Recognition of a LAGLIDADG endonuclease surface by a three-helix minibinder

The surface considered here belongs to a homing endonuclease LAGLIDADG domain-containing protein, a relative of enzymes that cut DNA at long recognition sites. The patch covered by the binder is largely greasy and aromatic. Y3, V4 and Y7 lie on one target helix, P29 through F39 supply another stretch with Y30, T31, L34 and F35 at its heart, and F28 and S26 sit beside them. Charge is found mainly at the margins, in K33, E37 and K54. Every structure and every binding outcome below is computed, not measured, and should be read as a prediction.

The target sequence: MAYVAGYLDGEGCFVYINSPTIQVASVFPYTLKLFAESFGGKVKKRRPNDGIRKVYYDWRTFGDTSIDIINLTLPYLHEKKQQAELMLLMRKAKKGPERDGMGAQLVAMKKIEYD

The starting binder, a 67-residue minibinder: MSERRLIMLRAAMALEQMLREAEREGEDRGELREEIREIFEARAEENPEFAEEFRRFEREVLRDLFS

Helix 1 of the binder makes most of the contacts. Its L9 and M13 reach T31 and F35, E16 hydrogen-bonds T31 and the backbone of Y30 and T31, and its ends carry R5, paired with E37, and E23, paired with K54. Helix 3 adds F57, E60, V61 and D64 around Y30.

The first variant carries R5M+F57M+V61A. In the starting design, which serves as the first template, R5 forms a salt bridge with the target's E37, while F57 and V61 both rest against Y30. One would expect this variant to bind the target more weakly than the template, which therefore stays in place. M5 touches L34 and E37 but cannot pair with the acid, although the binder's neighboring R4 now does. M57 has no lasting contact, and A61 still meets Y30. The lost charge and the lost aromatic ring may both contribute.

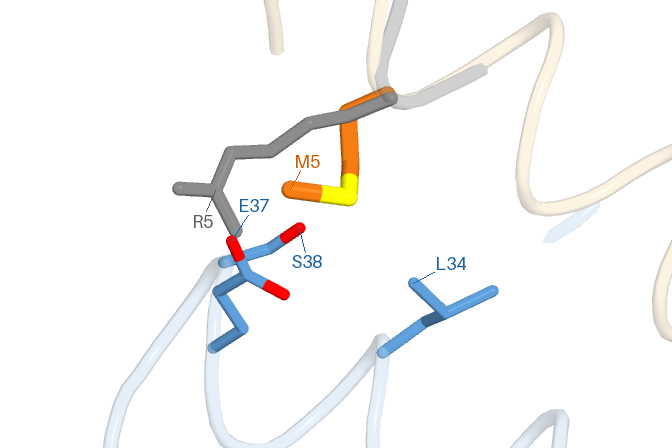
R5M beside target residues L34, E37 and S38, with the old side chain gray, the new one orange and the target blue. Dashes in these pictures mark polar contacts in a single prediction; the description keeps to bonds found in a majority of the models.

R5H+L6M changes two neighbors near the start of helix 1. R5 again holds E37 and touches S38, and L6 only grazes the target's Y3. In comparison to the template, the binder with both mutations shows a predicted gain in affinity, and it becomes the new template. H5 keeps S38 but gives up E37, while M6 lies firmly against Y3. The longer, flexible methionine may repay what the arginine gave, though the two mutations are not separated.

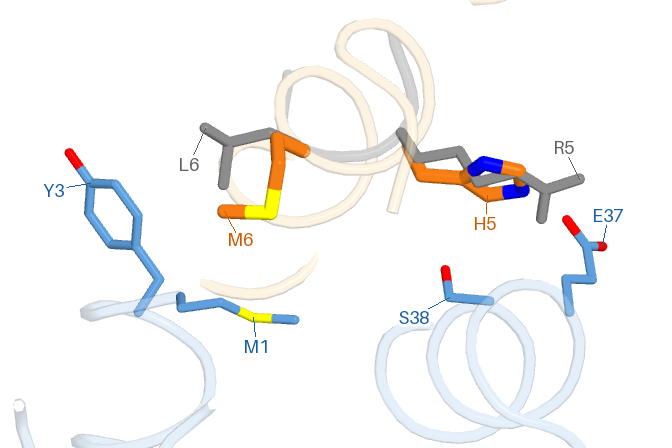
R5H and L6M near target residues M1, Y3, E37 and S38.

In L19W+E60Y, L19 starts out against the target's F28, and E60 touches Y30 and forms a salt bridge with K33. Against the target, this form is predicted to perform far worse than the template, which is retained. The model gives no trustworthy placement for the new side chains, so contacts cannot be compared. Tryptophan is much bulkier than leucine, and tyrosine has no negative charge to offer K33; either could matter.

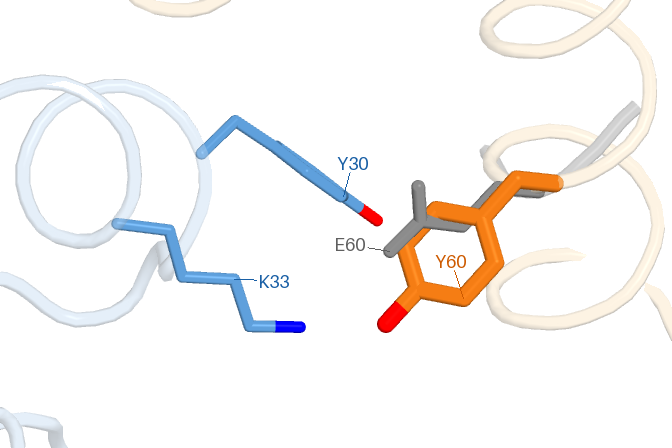
E60Y, laid onto the earlier design's pose, near target residues Y30 and K33.

M6Q+R10V+E16Y+L19A spans much of helix 1. M6 and R10 both meet Y3, R10 with a hydrogen bond; E16 bonds to T31 and to the backbone of Y30 and T31; L19 covers F28. In this variant, the bond with the target is predicted to be far weaker than in the template, which is kept. No reliable pose emerges. The variant exchanges charged, hydrogen-bonding side chains for a greasy one and an uncharged one, a plausible cost, but the four mutations cannot be told apart.

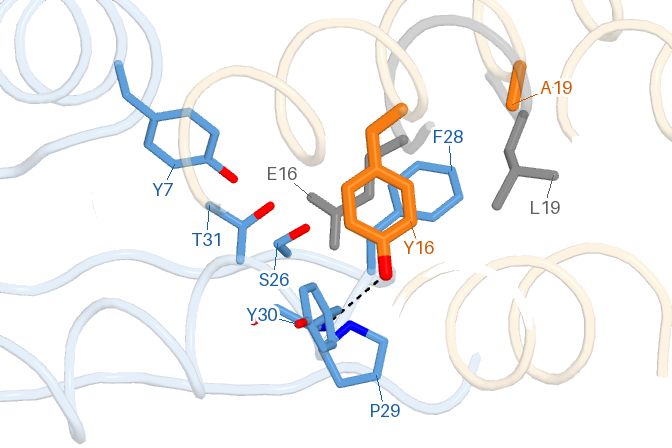
E16Y and L19A among target residues Y7, S26, F28, P29, Y30 and T31.

M1L+R4Y+V61R touches both ends of the interface. The binder's M1 contacts V4, S38 and F39 of the target, R4 lies only loosely near E37, and V61 rests on Y30. One would expect this variant to bind the target much more weakly than the template, and the template is unchanged. The modelled position is too uncertain to read contacts from. Placing a charge where V61 offers a greasy surface may be unfavorable.

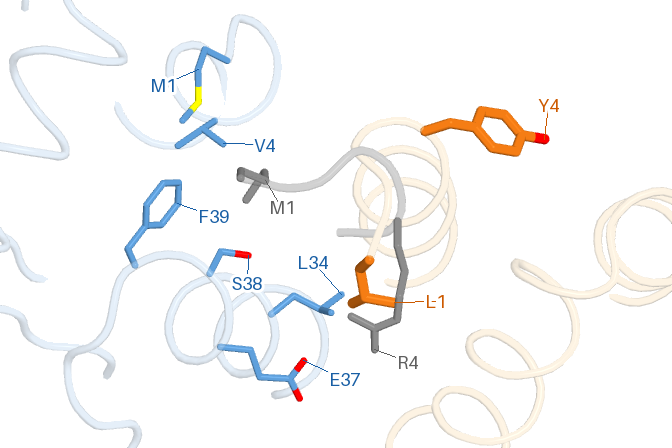
M1L and R4Y, laid onto the earlier design's pose, near target residues M1, V4, L34, E37, S38 and F39.

E16D+R20E shortens one acid and reverses one charge. E16 has the hydrogen bonds already described, and R20 hydrogen-bonds S26 while covering F28. In comparison to the template, the binder with this pair shows a large predicted loss of affinity, so it is not carried forward. Yet D16 keeps all of the hydrogen bonds, and E20 still touches F28, though without the bond to S26. L9 moves off T31 and E60 off Y30. These contacts do not explain so large a drop.

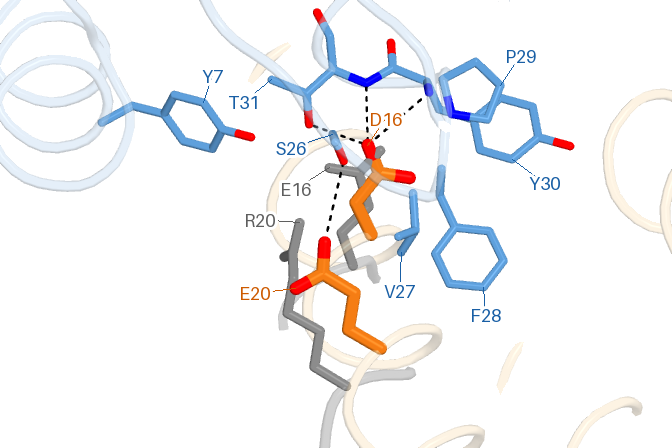
E16D and R20E among target residues Y7, S26, V27, F28, P29, Y30 and T31.

R10Y+E23G alters two charged positions. R10 hydrogen-bonds the target's Y3, and E23 forms a salt bridge with K54. Against the target, this form is predicted to perform far worse than the template, which stands. No dependable arrangement is found for either residue. Glycine has no side chain with which to pair with K54, so a lost charge contact is a reasonable suspicion.

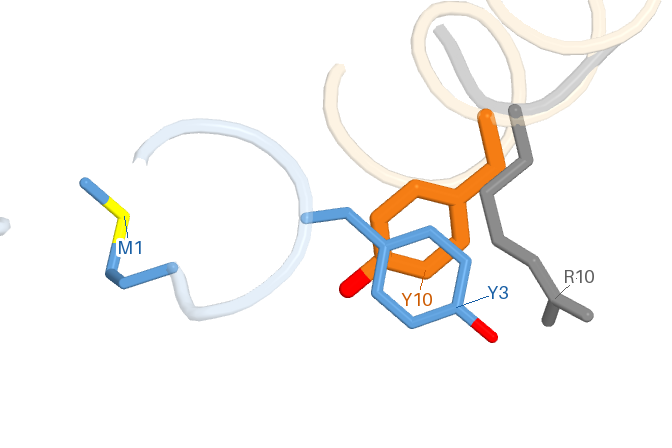
R10Y near target residues M1 and Y3.

M1T+E16I+R20F+E60V makes several polar positions greasy. The binder's M1 covers V4, S38 and F39; E16 bonds around Y30 and T31; R20 reaches S26 and F28; E60 pairs with K33. In this variant, the bond with the target is predicted to be far weaker than in the template, which remains. The pose is again unreliable. Isoleucine and valine cannot replace the hydrogen bonds of E16 or the charge of E60, which may be part of the trouble.

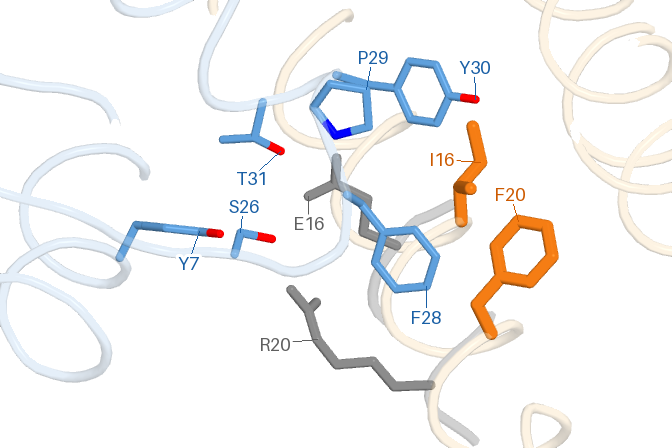
E16I and R20F, laid onto the earlier design's pose, near target residues Y7, S26, F28, P29, Y30 and T31.

L15F+E16F+E23D introduces two adjacent phenylalanines and a shorter acid. L15 rests on Y30, E16 holds Y30 and T31, and E23 pairs with K54. One would expect this variant to bind the target much more weakly than the template, and the template is kept. The model does not settle on a binding position. Phenylalanine cannot make the hydrogen bonds that E16 makes, the likeliest single cost, though it is not isolated.

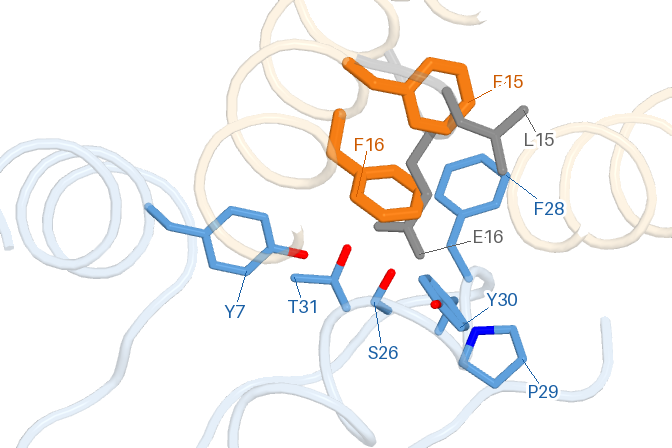
L15F and E16F among target residues Y7, S26, F28, P29, Y30 and T31.

A12T+R20I+F57V+E60M reworks the surroundings of Y30, which A12, F57 and E60 all touch; E60 also pairs with K33, and R20 bonds to S26. In comparison to the template, the binder with these mutations shows a large predicted loss of affinity, and the template is unaltered. Its placement is not dependable. Valine is smaller than phenylalanine and methionine lacks the charge of E60, so both the cover over Y30 and the link to K33 may suffer.

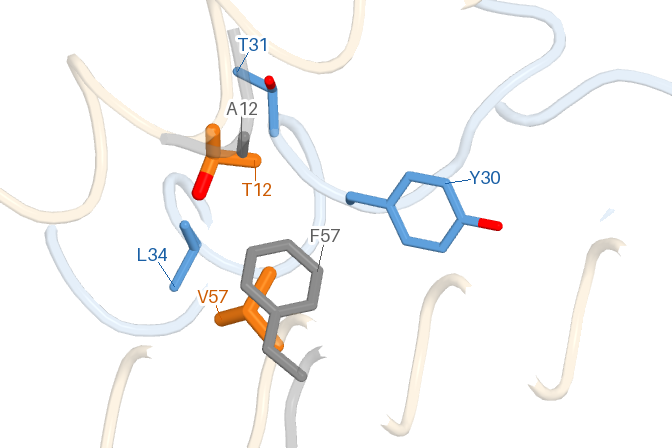
A12T and F57V near target residues Y30, T31 and L34.

H5S+M13Y+R20I includes the centrally placed M13, which spans Y3, Y7, T31 and F35 of the target. H5 touches S38, and R20 bonds to S26 and covers F28. Against the target, this form is predicted to perform worse than the template, which is retained. S5 gains a hydrogen bond to S38 and I20 keeps F28, but Y13 holds only Y3, and R10 loses its contact there. The larger, more polar tyrosine may fit this greasy spot poorly.

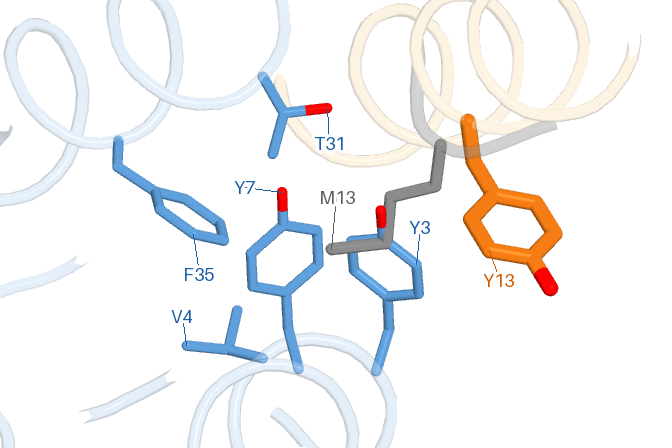
M13Y among target residues Y3, V4, Y7, T31 and F35.

H5E+M8I+M13V+R20L also alters M13, along with M8, which rests on L34, and H5 and R20 with the contacts just described. In this variant, the bond with the target is predicted to be about as strong as in the template, so the template stays. E5 hydrogen-bonds S38, I8 keeps L34, L20 keeps F28, and V13 keeps Y3 and Y7 but not T31 or F35. Side chains at 8, 13 and 20 are all greasy here, which may be why little changes overall.

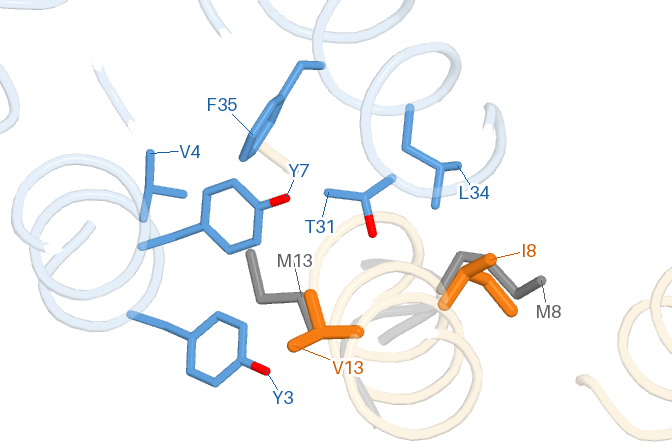
M8I and M13V among target residues Y3, V4, Y7, T31, L34 and F35.

R4I+L9F+M13A+V61I shifts bulk from one central position to another. L9 covers T31, L34 and F35, M13 spans Y3 to F35, V61 rests on Y30, and R4 lies loosely near E37. One would expect this variant to bind the target much more weakly than the template, which is not replaced. F9 spreads over Y3, Y7, T31 and F35, but A13 has only a faint contact with T31, and E60 lets go of K33. Alanine is probably too small to fill the space M13 occupied.

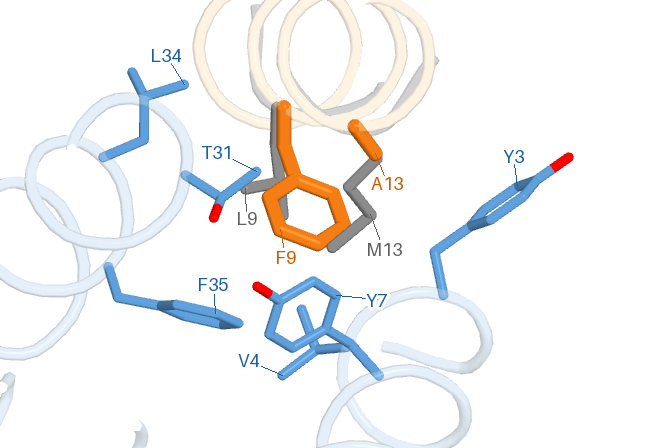
L9F and M13A among target residues Y3, V4, Y7, T31, L34 and F35.

A12I+M13Q enlarges a small residue and makes its neighbor polar. A12 touches Y30, and M13 has its wide greasy contact. In comparison to the template, the binder with this pair shows a large predicted loss of affinity, and the template holds. I12 reaches Y30, T31 and L34, while Q13 hydrogen-bonds T31 but otherwise keeps only Y7. A polar side chain among aromatic neighbors is a likely handicap, though I12 may share the blame.

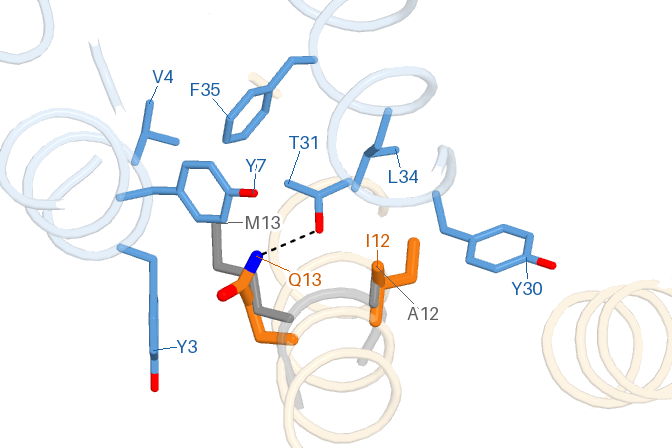
A12I and M13Q among target residues Y3, V4, Y7, Y30, T31, L34 and F35.

H5R+R20E returns arginine to position 5 and reverses the charge at 20. H5 touches S38; R20 bonds to S26 and covers F28. Against the target, this form is predicted to perform far worse than the template, which is unchanged. R5 does form its salt bridge with E37, and E20 stays on F28, but E60 leaves Y30. The contacts do not account for the size of the loss.

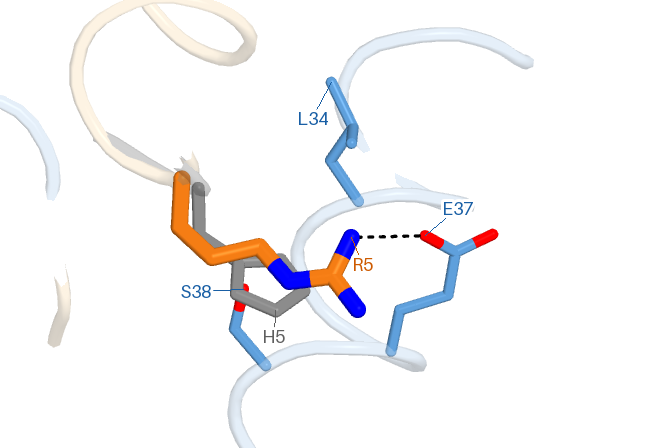
H5R near target residues L34, E37 and S38.

L9I+E16D+R29P combines two interface mutations with one in helix 2, where R29 has no lasting contact with the target. L9 covers T31, L34 and F35, and E16 bonds around Y30 and T31. In this variant, the bond with the target is predicted to be far weaker than in the template, which stays. I9 keeps L34 and F35, D16 retains only its bond to T31, and E60 loses both Y30 and K33. Proline tends to disrupt helices, so P29 may do harm from a distance.

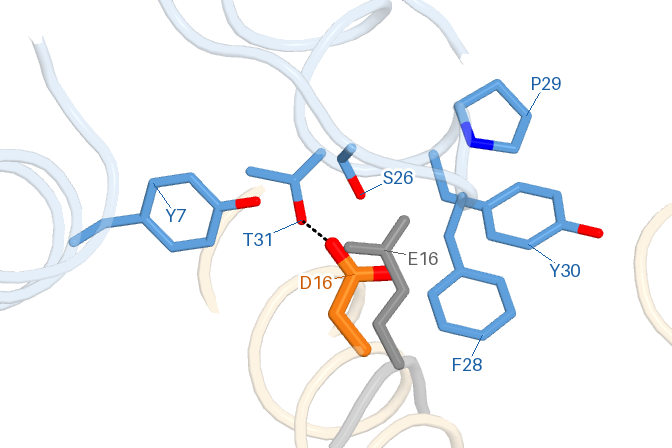
E16D among target residues Y7, S26, F28, P29, Y30 and T31.

L9I+E16D+R20E keeps the first two of those mutations, leaves R29 alone and places an acid at 20. The original residues contact the target as before. One would expect this variant to bind the target more tightly than the template, and it becomes the new template. I9 meets V4, L34, F35 and F39, D16 keeps its full set of hydrogen bonds, and E20 covers F28. Since E16D+R20E alone is predicted to be far weaker, L9I makes the difference in this setting, perhaps through its broader greasy contact.

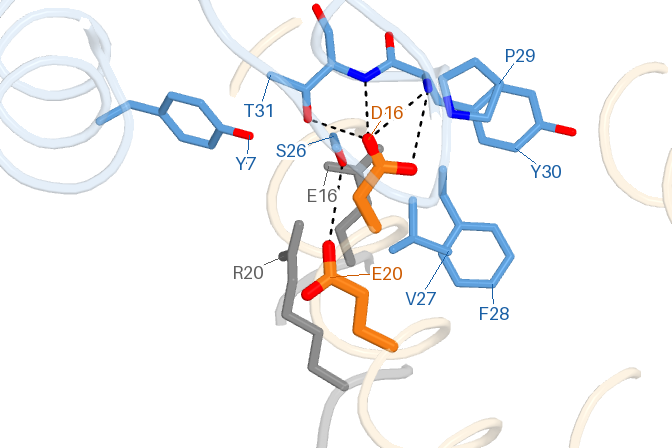
E16D and R20E among target residues Y7, S26, V27, F28, P29, Y30 and T31.

I9L+L15I+L19M+E20K starts from that new template. I9 has the contacts just named, L15 rests on Y30, L19 on F28 and Y30, and E20 on F28. In comparison to the template, the binder with these mutations shows a large predicted loss of affinity, and the template is kept. L9 no longer reaches V4 or F39, I15 and M19 touch F28 but not Y30, and K20 swings to a salt bridge with the target's E11. Weaker cover over Y30 may outweigh the new charge pair.

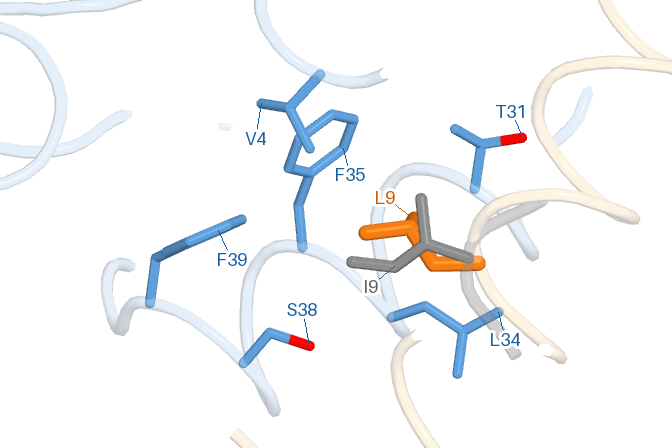
I9L among target residues V4, T31, L34, F35, S38 and F39.

H5R+I7V+E25R+E34R changes one contact residue, H5, which touches S38, and three residues with no lasting contact with the target. Against the target, this form is predicted to perform better than the template, and it takes the template's place. R5 forms a salt bridge with E37 and still touches S38; M8 and A12 give up L34. Opposite charges at 5 and E37 offer a plausible reason, but the other mutations may contribute in ways the contacts do not show.

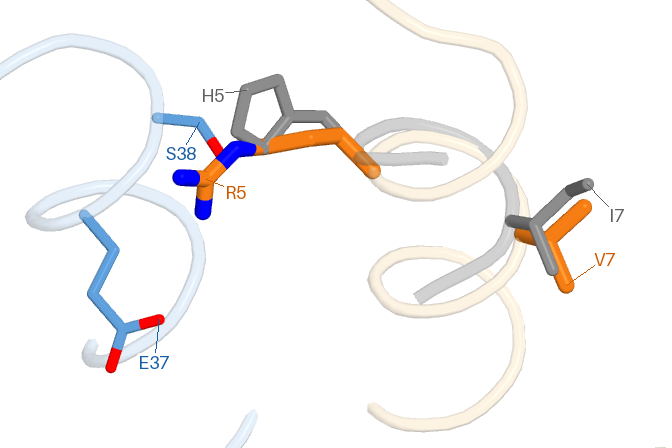
H5R and I7V near target residues E37 and S38.

This is the best design overall, predicted to bind far more tightly than the starting one: MSERRMVMIRAAMALDQMLEEAERRGEDRGELRREIREIFEARAEENPEFAEEFRRFEREVLRDLFS

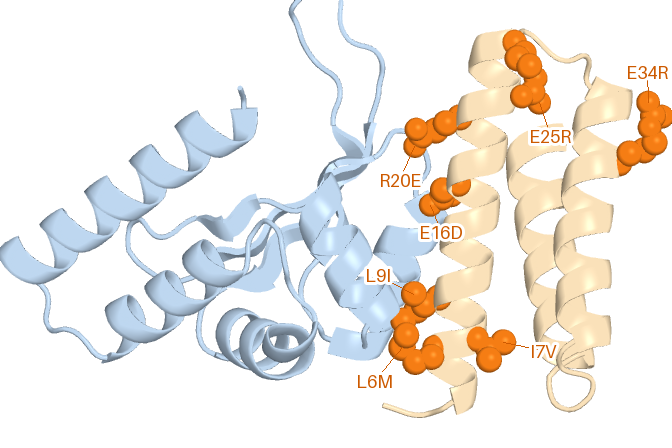
The whole final complex, with the target pale blue, the binder pale orange and side chains that differ from the start shown as orange spheres.

The predictions favor a binder whose first helix is greasy along its middle and charged at chosen points. Position 9 wants a branched aliphatic side chain, with isoleucine favored alongside D16 and E20. Position 13 wants a flexible or compact greasy one: methionine serves, valine appears tolerable, and alanine, glutamine and tyrosine all occur in weaker variants. Position 16 wants a short acid for Y30 and T31; no greasy or aromatic replacement there holds up. Leucines at 15 and 19 and F57 and V61 on helix 3 are best left to cover F28 and Y30, and A12 is best left small.

At the edges, R10 suits Y3 and E23 suits K54, and every variant that changes either is predicted to be far weaker. Arginine at 5 can pair with E37, but its benefit depends on the rest of the design, as does that of glutamate at 20. Most of these mutations came in groups, so the lessons are leanings, not rules. The things to avoid are greasy replacements for the acid at 16, polar or very small side chains at 13, and proline within helix 2.